Designing a minibinder against HigA

The binder covers a surface of killer suppression protein HigA, from the FCB group of bacteria, that runs from a lysine-rich helix across glutamate-bearing strands to the neighbouring loops.

Target sequence: MKITYKNKKLEKSLTDDKELIKTYGELAKKIKQRVKELTEADSLLVISQLPALRLHPYKGNRIGEWSIDIKENWRIIFEIAQDPIPKQDGGGVNLLLITAIEVVSVEDPH

The minibinder has 72 residues and meets this surface with two helices.

Starting sequence: QSEKARRLEAQIKELKEIRRALKAQTKVLDDEYEEAEEEDEEDIEAQIEATSETRRAVYRGIVILEDELEAQ

Predicted starting complex, target first:
């Protein structure tokens, strides 16, 4: 998919190997794997089929954000970077047509 | 075309314009960060983070209003 980032610092921390290791230490290898999986997937439907990633949308005060797992409690948080957001019949997001996302955070909810 | 739907569409358009402006501001701040002295980097980074948090809030507002419009 097309991957953009909320700002340059976040982009460098996830795409530059030196910054990735400096920022995330032991998680760097797994984060690099996750970014590669996001980049190589043709759509969000492909990501939904990877059980280890546990793709899901947030609700409530985080509505519009989506999560995939890195390792343990660490997650990559992103938004759909398409306007309008592709919908299927009945109003749900059409994962097959999601081909662009914007990464907004890497976080541990604990 | 109902008046409520027109109001929602206008609000969505306004929020999208605000979000676009905040994205442009992030780009300006990113460029300033790249050229800043080390002692100024923390302040510029704080402005980037504040702008990014505002962008996320504006985006949530857009999602909520678009869902409401779809229900019309």
């Amino acid at each position: 998919m097309k991957i953009t980032y909320k700002n340059k610092k976040l982009e460098k921390s996830l795409t530059d190997d030196k910054e990735l290791i400096k920022t995330y230490g032991e998680l760097a290898k797994k984060i690099k794997q996750r970014v590669k999986e996001l980049t190589e997937a043709d759509s969000l439907l492909v990501i939904s089929q990877l059980p280890a990633l546990r793709l899901h949308p947030y609700k409530g005060n985080r509505i519009g954000e989506w999560s995939i797992d890195i390792k343990e409690n660490w997650r990559i948080i992103f938004e759909i970077a398409q306007d309008p957001i592709p919908k299927q019949d009945g109003g749900g997001v059409n994962l097959l047509l999601i081909t662009a996302i914007e990464v907004v955070s890497v976080e541990d909810p604990h | 075309q109902s008046e409520k739907a027109r109001r929602l569409e206008a609000q969505i358009k306004e929020l999208k314009e605000i979000r676009r402006a905040l994205k442009a501001q992030t780009k300006v701040l990113d460029d300033e960060y790249e050229e800043a002295e080390e002692e100024d980097e923390e302040d510029i980074e704080a402005q980037i983070e504040a702008t990014s948090e505002t962008r996320r809030a504006v985006y949530r507002g857009i999602v909520i209003l678009e869902d409401e419009l779809e229900a019309q």

All structures and binding outcomes here are computed, with no experiment behind them. Each step mutates the best design so far and is compared with it.

Are p.Glu45Val, p.Arg55Leu and p.Asp67Glu together a good idea or a bad one? The original residues, on the binder's second helix, form salt bridges with target Lys9, Glu102 and Lys87 respectively, and Arg55 hydrogen-bonds to the backbone of target Lys6. A bad idea: predicted binding drops sharply. No reliable pose emerges. Lost charge pairs may be responsible, but no mutation can be singled out.

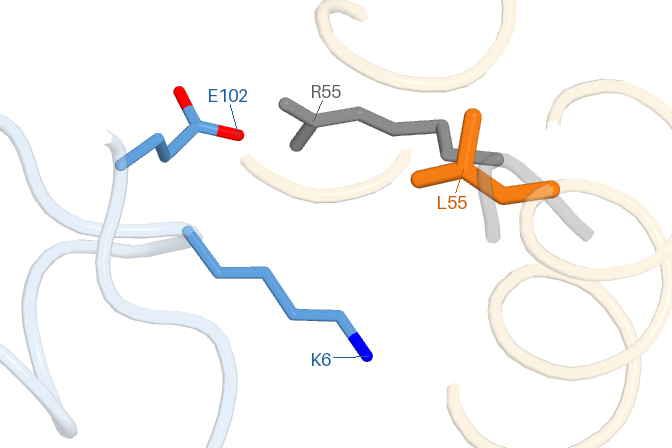
Binder p.Arg55Leu beside target Lys6 and Glu102, with the old side chain gray, the new one orange and target residues blue. Dashes in these pictures mark polar contacts in a single prediction; the description keeps to bonds found in a majority of the models.

Should we expect p.Val63Ala to boost binding? Binder Val63, on the second helix, rests against target Ile63 and Gly64. No, expect a steep decline. The binder's placement becomes uncertain, perhaps because alanine is too small to cover this loop.

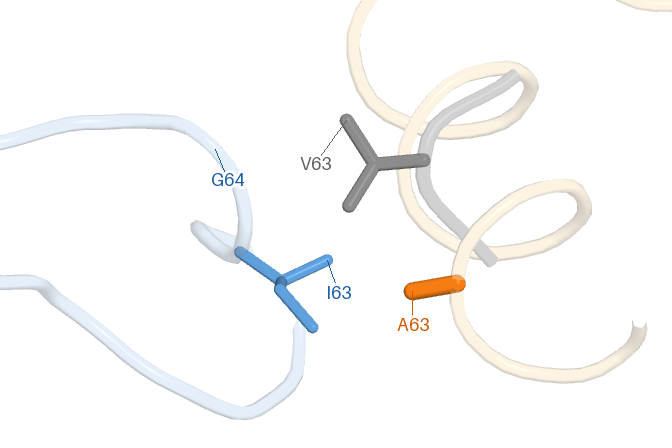
Binder p.Val63Ala beside target Ile63 and Gly64.

Is there any benefit from p.Glu45Asn? Binder Glu45 lies against target Lys9 and pairs with its charge. None, it is a predicted liability. The complex has no dependable arrangement, suggesting that a neutral amide cannot replace the acid.

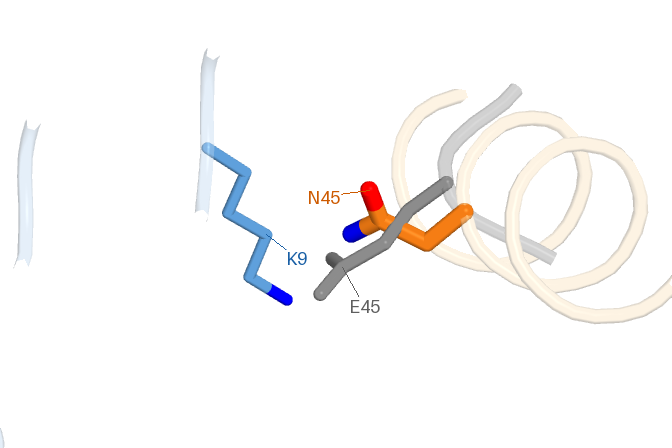
Binder p.Glu45Asn beside target Lys9.

How would p.Ser52Asp change the interaction? Ser52, midway along the binder's second helix, touches target Lys6. It is predicted to strengthen it greatly, and the mutation is kept. Asp52 still touches Lys6 and adds a hydrogen bond to target Asn7. A negative charge probably suits this lysine-rich stretch.

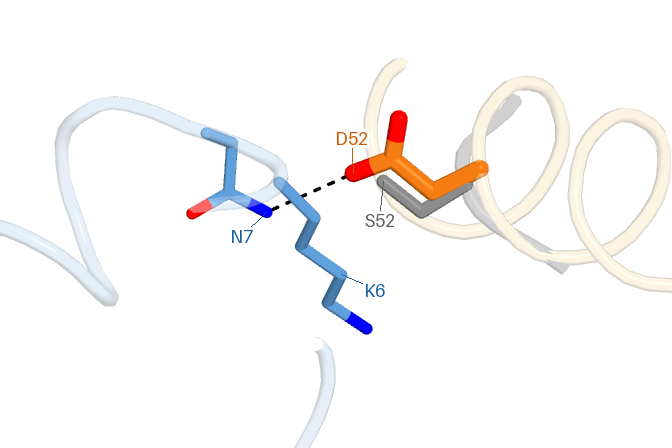
Binder p.Ser52Asp beside target Lys6 and Asn7.

Plainly, do p.Arg19Tyr, p.Arg55Phe and p.Arg56Trp help or harm? These binder arginines pair with target Glu79, Glu102 and Glu65 respectively. Arg55 also bonds to the target's Lys6 backbone, and Arg56 touches its Val104. Together they harm predicted binding severely. No convincing pose remains, plausibly because aromatic rings leave the acidic strands without charged partners.

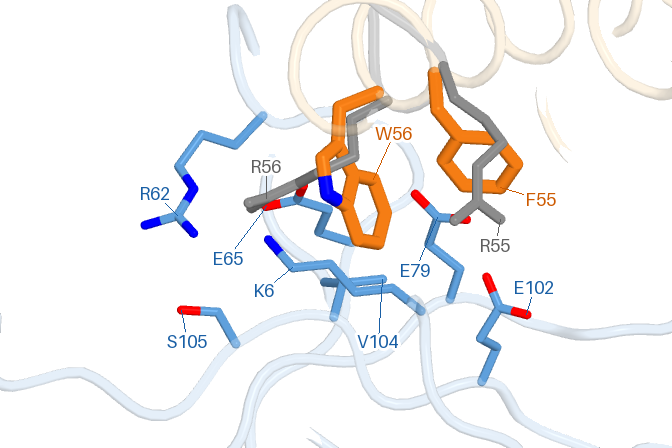
Binder p.Arg56Trp and p.Arg55Phe, laid onto the earlier pose, near target Lys6, Glu65, Glu102 and Val104.

Is p.Lys23Glu a good idea or a bad one? Lys23, on the binder's first helix, forms a salt bridge with target Glu102. A bad idea, as modelled binding drops. Glu23 finds no lasting partner, and the reversed charge likely turns attraction into repulsion.

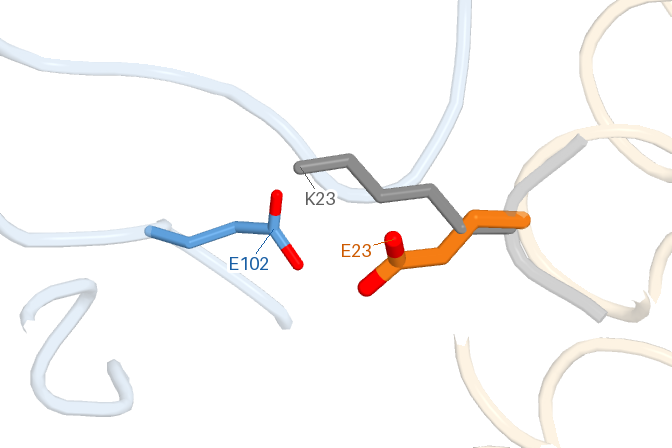
Binder p.Lys23Glu beside target Glu102.

Should we expect a boost from p.Arg60Tyr? Binder Arg60 hydrogen-bonds to the backbone of target Asn61 and lies along Arg62 and Ile63 in the same loop. No, expect a decline. Tyr60 instead touches and hydrogen-bonds to target Glu65, which apparently does not make up for releasing the loop.

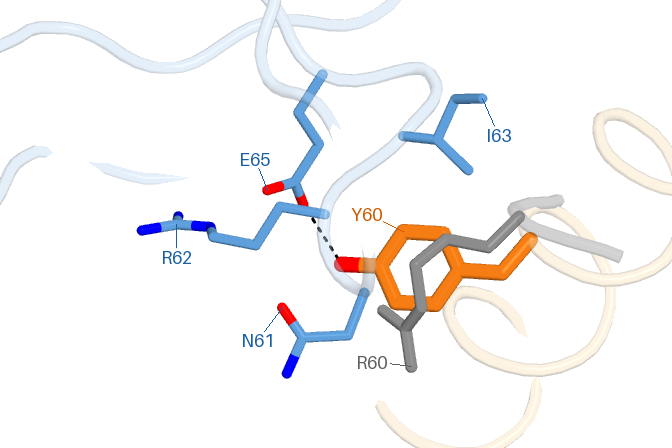
Binder p.Arg60Tyr beside target Asn61, Arg62, Ile63 and Glu65.

Does p.Asp30Ala bring any benefit? Asp30, on the binder's first helix, sits against target Asn7 and Lys8 and hydrogen-bonds to the Lys8 backbone. None, it is a large predicted liability. The binder has no clear placement, probably because alanine's side chain cannot accept that hydrogen bond.

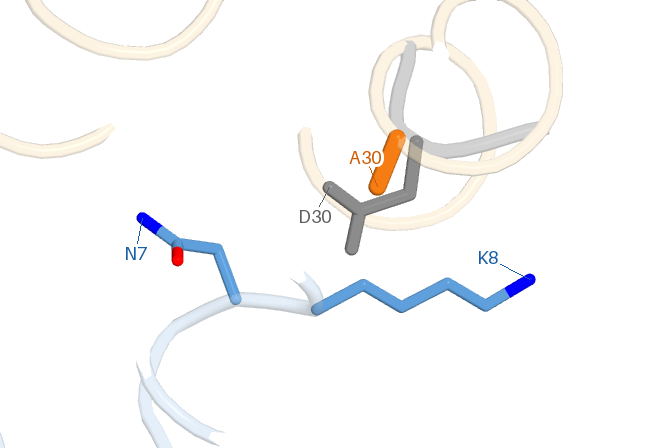
Binder p.Asp30Ala, laid onto the earlier pose, beside target Asn7 and Lys8.

How would p.Arg56His alter the interaction? Binder Arg56 pairs with target Glu65 and touches Val104, though it lies near the target's positive Lys6 and Arg62. It is expected to weaken it. His56 contacts target Lys6 and Val104 and hydrogen-bonds to Glu79, but the lost salt bridge seems to matter more.

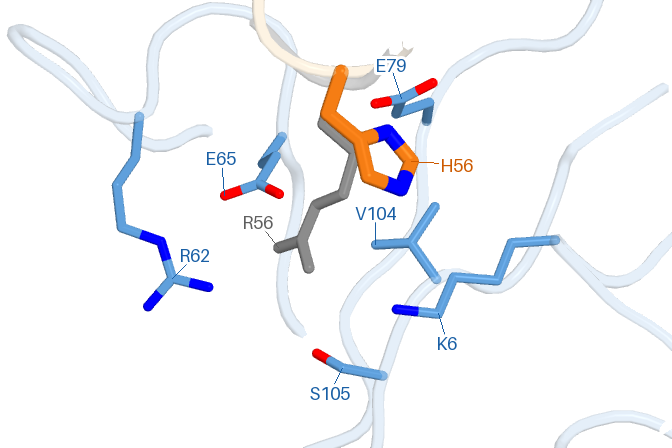
Binder p.Arg56His near target Lys6, Glu65, Glu79 and Val104.

Do p.Lys16Tyr, p.Glu49Tyr and p.Arg60Asn help or harm? Binder Lys16 pairs with target Asp83, Glu49 pairs with target Lys6, and Arg60 holds the target's Asn61 loop. They do great harm to computed binding. Tyr16 lies against target Asp83 and Pro84, Tyr49 has no stable contact, and Asn60 only grazes target Ile63. The binder shifts, gaining other salt bridges but losing those of Arg19 and the mutated Lys16 and Glu49, along with Asp30's backbone bond. The blame cannot be divided among the mutations.

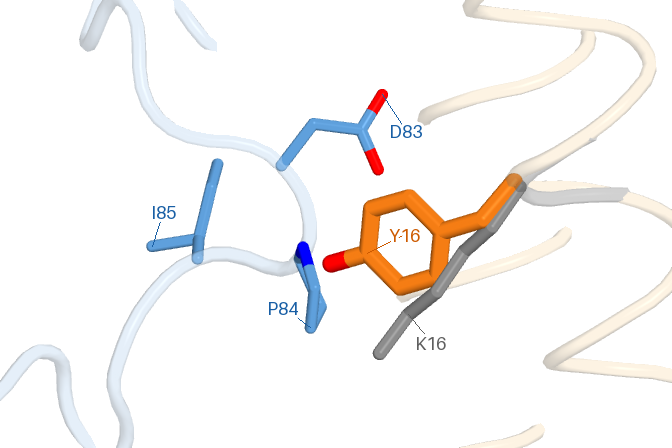
Binder p.Lys16Tyr, with the old binder laid onto the new pose, beside target Asp83, Pro84 and Ile85.

Is p.Arg56Lys a good idea or a bad one? It again replaces the binder arginine that meets target Glu65 and Val104. A bad idea: predicted affinity falls. Lys56 keeps the salt bridge and stays near target Arg62, but loses Val104. Taken with the histidine result, this suggests that arginine's reach and shape count alongside its charge.

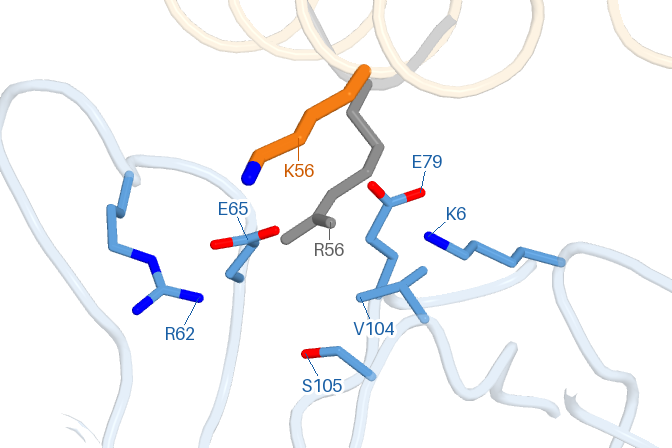
Binder p.Arg56Lys near target Arg62, Glu65 and Val104.

Should we expect p.Glu45Asp to boost binding? Binder Glu45 forms a salt bridge with target Lys9. Yes, a boost is predicted, and the mutation is carried forward. Asp45 makes the same bridge, so the contacts do not explain the gain, though a shorter side chain may be easier to hold still.

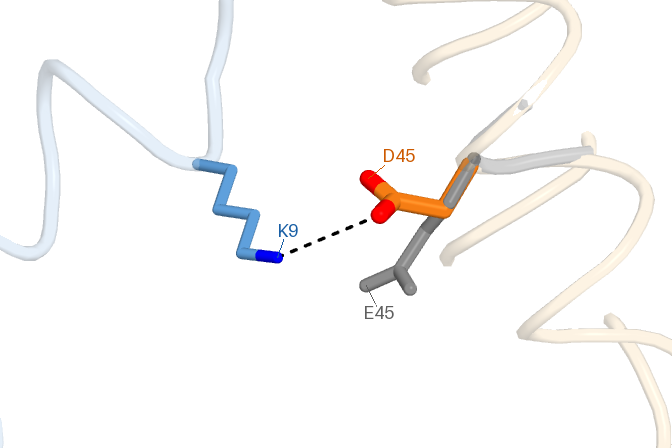
Binder p.Glu45Asp beside target Lys9.

Is anything gained from p.Asp52Asn? Binder Asp52 touches target Lys6 and hydrogen-bonds to Asn7. Nothing, it is a major liability for modelled binding. No trustworthy pose is found. Asparagine is nearly the same size as aspartate, which points to charge as the important feature.

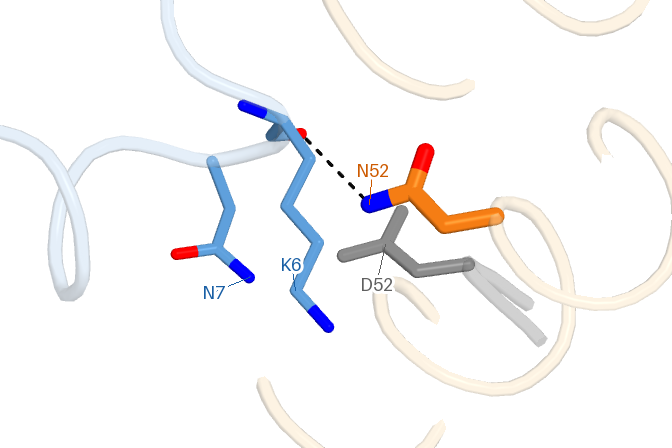
Binder p.Asp52Asn beside target Lys6 and Asn7.

How would p.Glu70Leu change the interaction? Glu70, near the end of the binder's second helix, pairs with target Lys87. It is predicted to strengthen it, so the mutation stays. Leu70 makes no persistent target contact at this step, leaving the improvement unexplained by the interface.

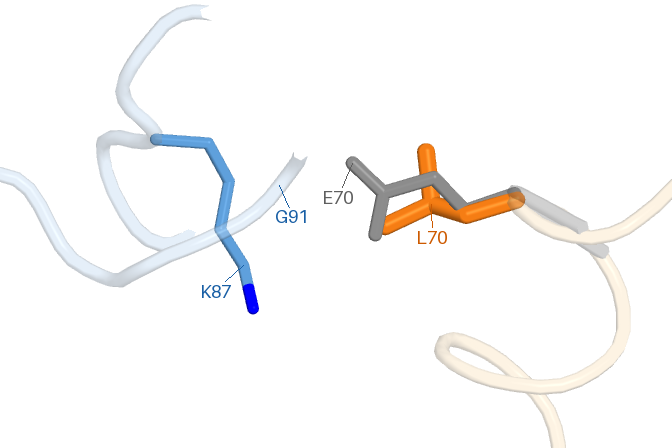
Binder p.Glu70Leu near target Lys87 and Gly91.

Put simply, does p.Asp30Val help or harm? Binder Asp30 meets target Asn7 and bonds to the Lys8 backbone. It harms predicted binding badly. Val30 touches Asn7 without making that bond. Binder Thr26 and Ile48 also lose Asn7, and Glu34 loses target Lys12. As with alanine, the aspartate's loss appears to remove an anchor.

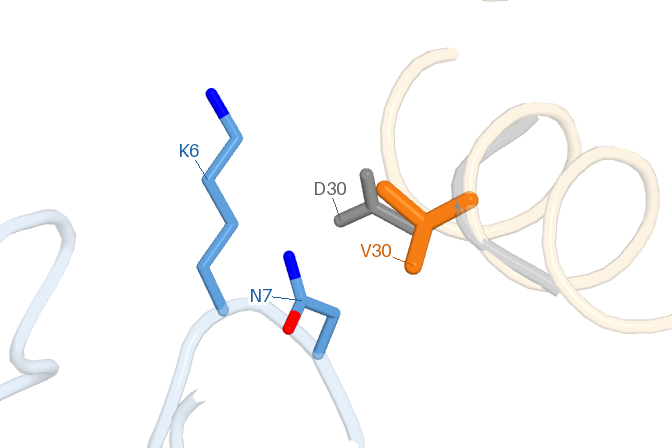
Binder p.Asp30Val, with the old binder laid onto the new pose, beside target Lys6 and Asn7.

Is p.Tyr59Trp a good idea or a bad one? Tyr59, on the binder's second helix, covers target Gly64 and Glu79. Neither, really: predicted binding holds about steady, and tyrosine stays. Trp59 keeps these contacts, bonds to the Gly64 backbone and reaches target Ile85, while binder Leu70 meets target Lys87. The added contacts bring no evident advantage.

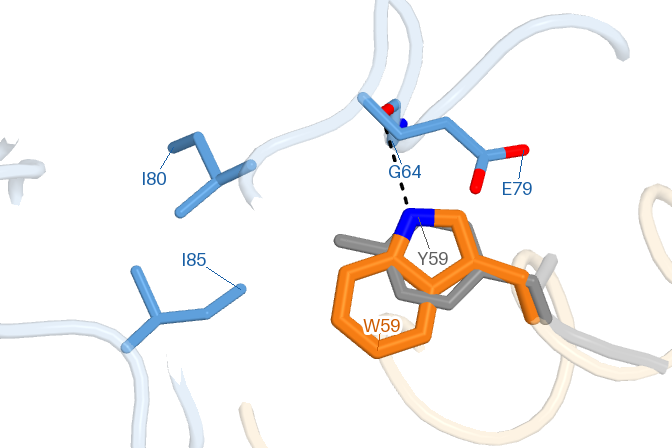
Binder p.Tyr59Trp beside target Gly64, Glu79, Ile80 and Ile85.

Should we expect a boost from p.Arg20Ala, p.Thr26Ile and p.Tyr59Phe? On the binder's first helix, Arg20 has no regular partner and Thr26 touches target Asn7, while Tyr59 covers target Gly64 and Glu79. Yes, a boost is predicted, and all three are kept. Ala20 remains unengaged, Ile26 brushes target Lys6, and Phe59 retains tyrosine's contacts. Binder Tyr33 and Asp45 now press against target Lys9, and Glu34 against target Lys8. Meanwhile binder Asp52 loses its bond to Asn7, Arg55 its bridge to Glu102 and Arg56 its contact with Val104. A closer fit to the lysine-rich helix may explain the gain, but no single mutation can be credited.

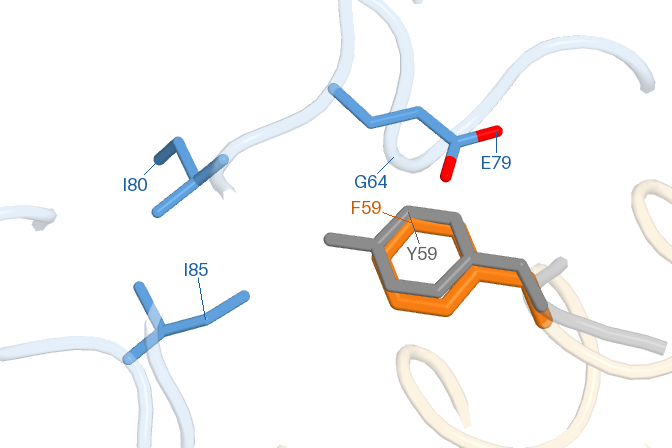
Binder p.Tyr59Phe beside target Gly64, Glu79, Ile80 and Ile85.

Is there any benefit from p.Asp45Tyr? Binder Asp45 lies against target Lys9 and forms a salt bridge with it. None, it is a severe predicted liability. Tyr45 still touches Lys9 but loses the bridge, although binder Glu34 gains one with target Lys8. Like the earlier mutations here, this suggests that the position needs an acid.

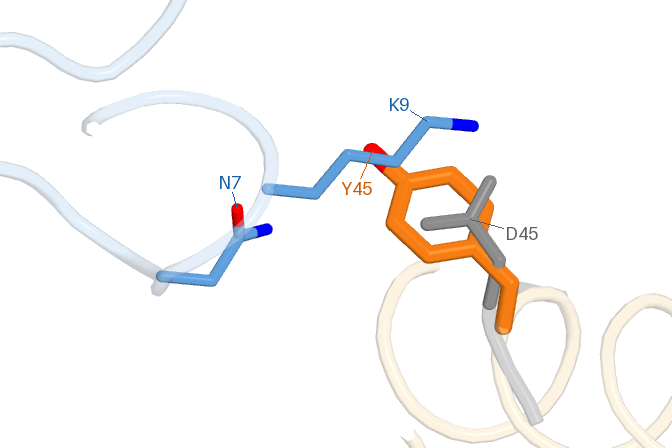
Binder p.Asp45Tyr beside target Asn7 and Lys9.

The best design overall carries p.Arg20Ala, p.Thr26Ile, p.Glu45Asp, p.Ser52Asp, p.Tyr59Phe and p.Glu70Leu. It is predicted to bind far better than the starting design, and its interface is modelled with confidence.

Final sequence: QSEKARRLEAQIKELKEIRAALKAQIKVLDDEYEEAEEEDEEDIDAQIEATDETRRAVFRGIVILEDELLAQ

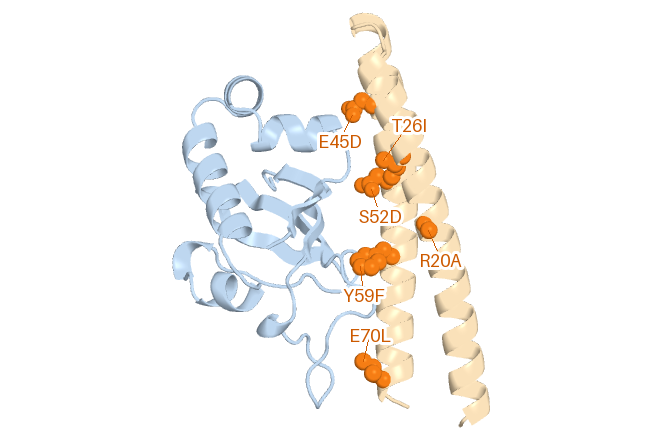
The final complex, with the target pale blue, the binder pale orange and side chains that differ from the start as orange spheres.

What, then, does this target want from a binder? The predictions favor short acids facing its lysine-rich stretch: Asp30 at the backbone of target Lys8, Asp45 at Lys9, and Asp52, which pairs with Lys6 in the final design. Opposite the acidic strands they favor positive side chains, with Lys23 at target Glu102 and Arg56, in preference to lysine or histidine, at Glu65. Over the target loop from Asn61 to Gly64 they favor binder Arg60, the nonpolar bulk of Val63 and an aromatic ring at position 59, where several sizes are tolerated.

The predictions argue against neutralizing those aspartates, reversing the charge of Lys23, shrinking Val63 or trading several charged contacts for aromatic rings at once. Not every salt bridge is needed, however, since leucine is favored over glutamate at binder position 70, on the edge of the interface.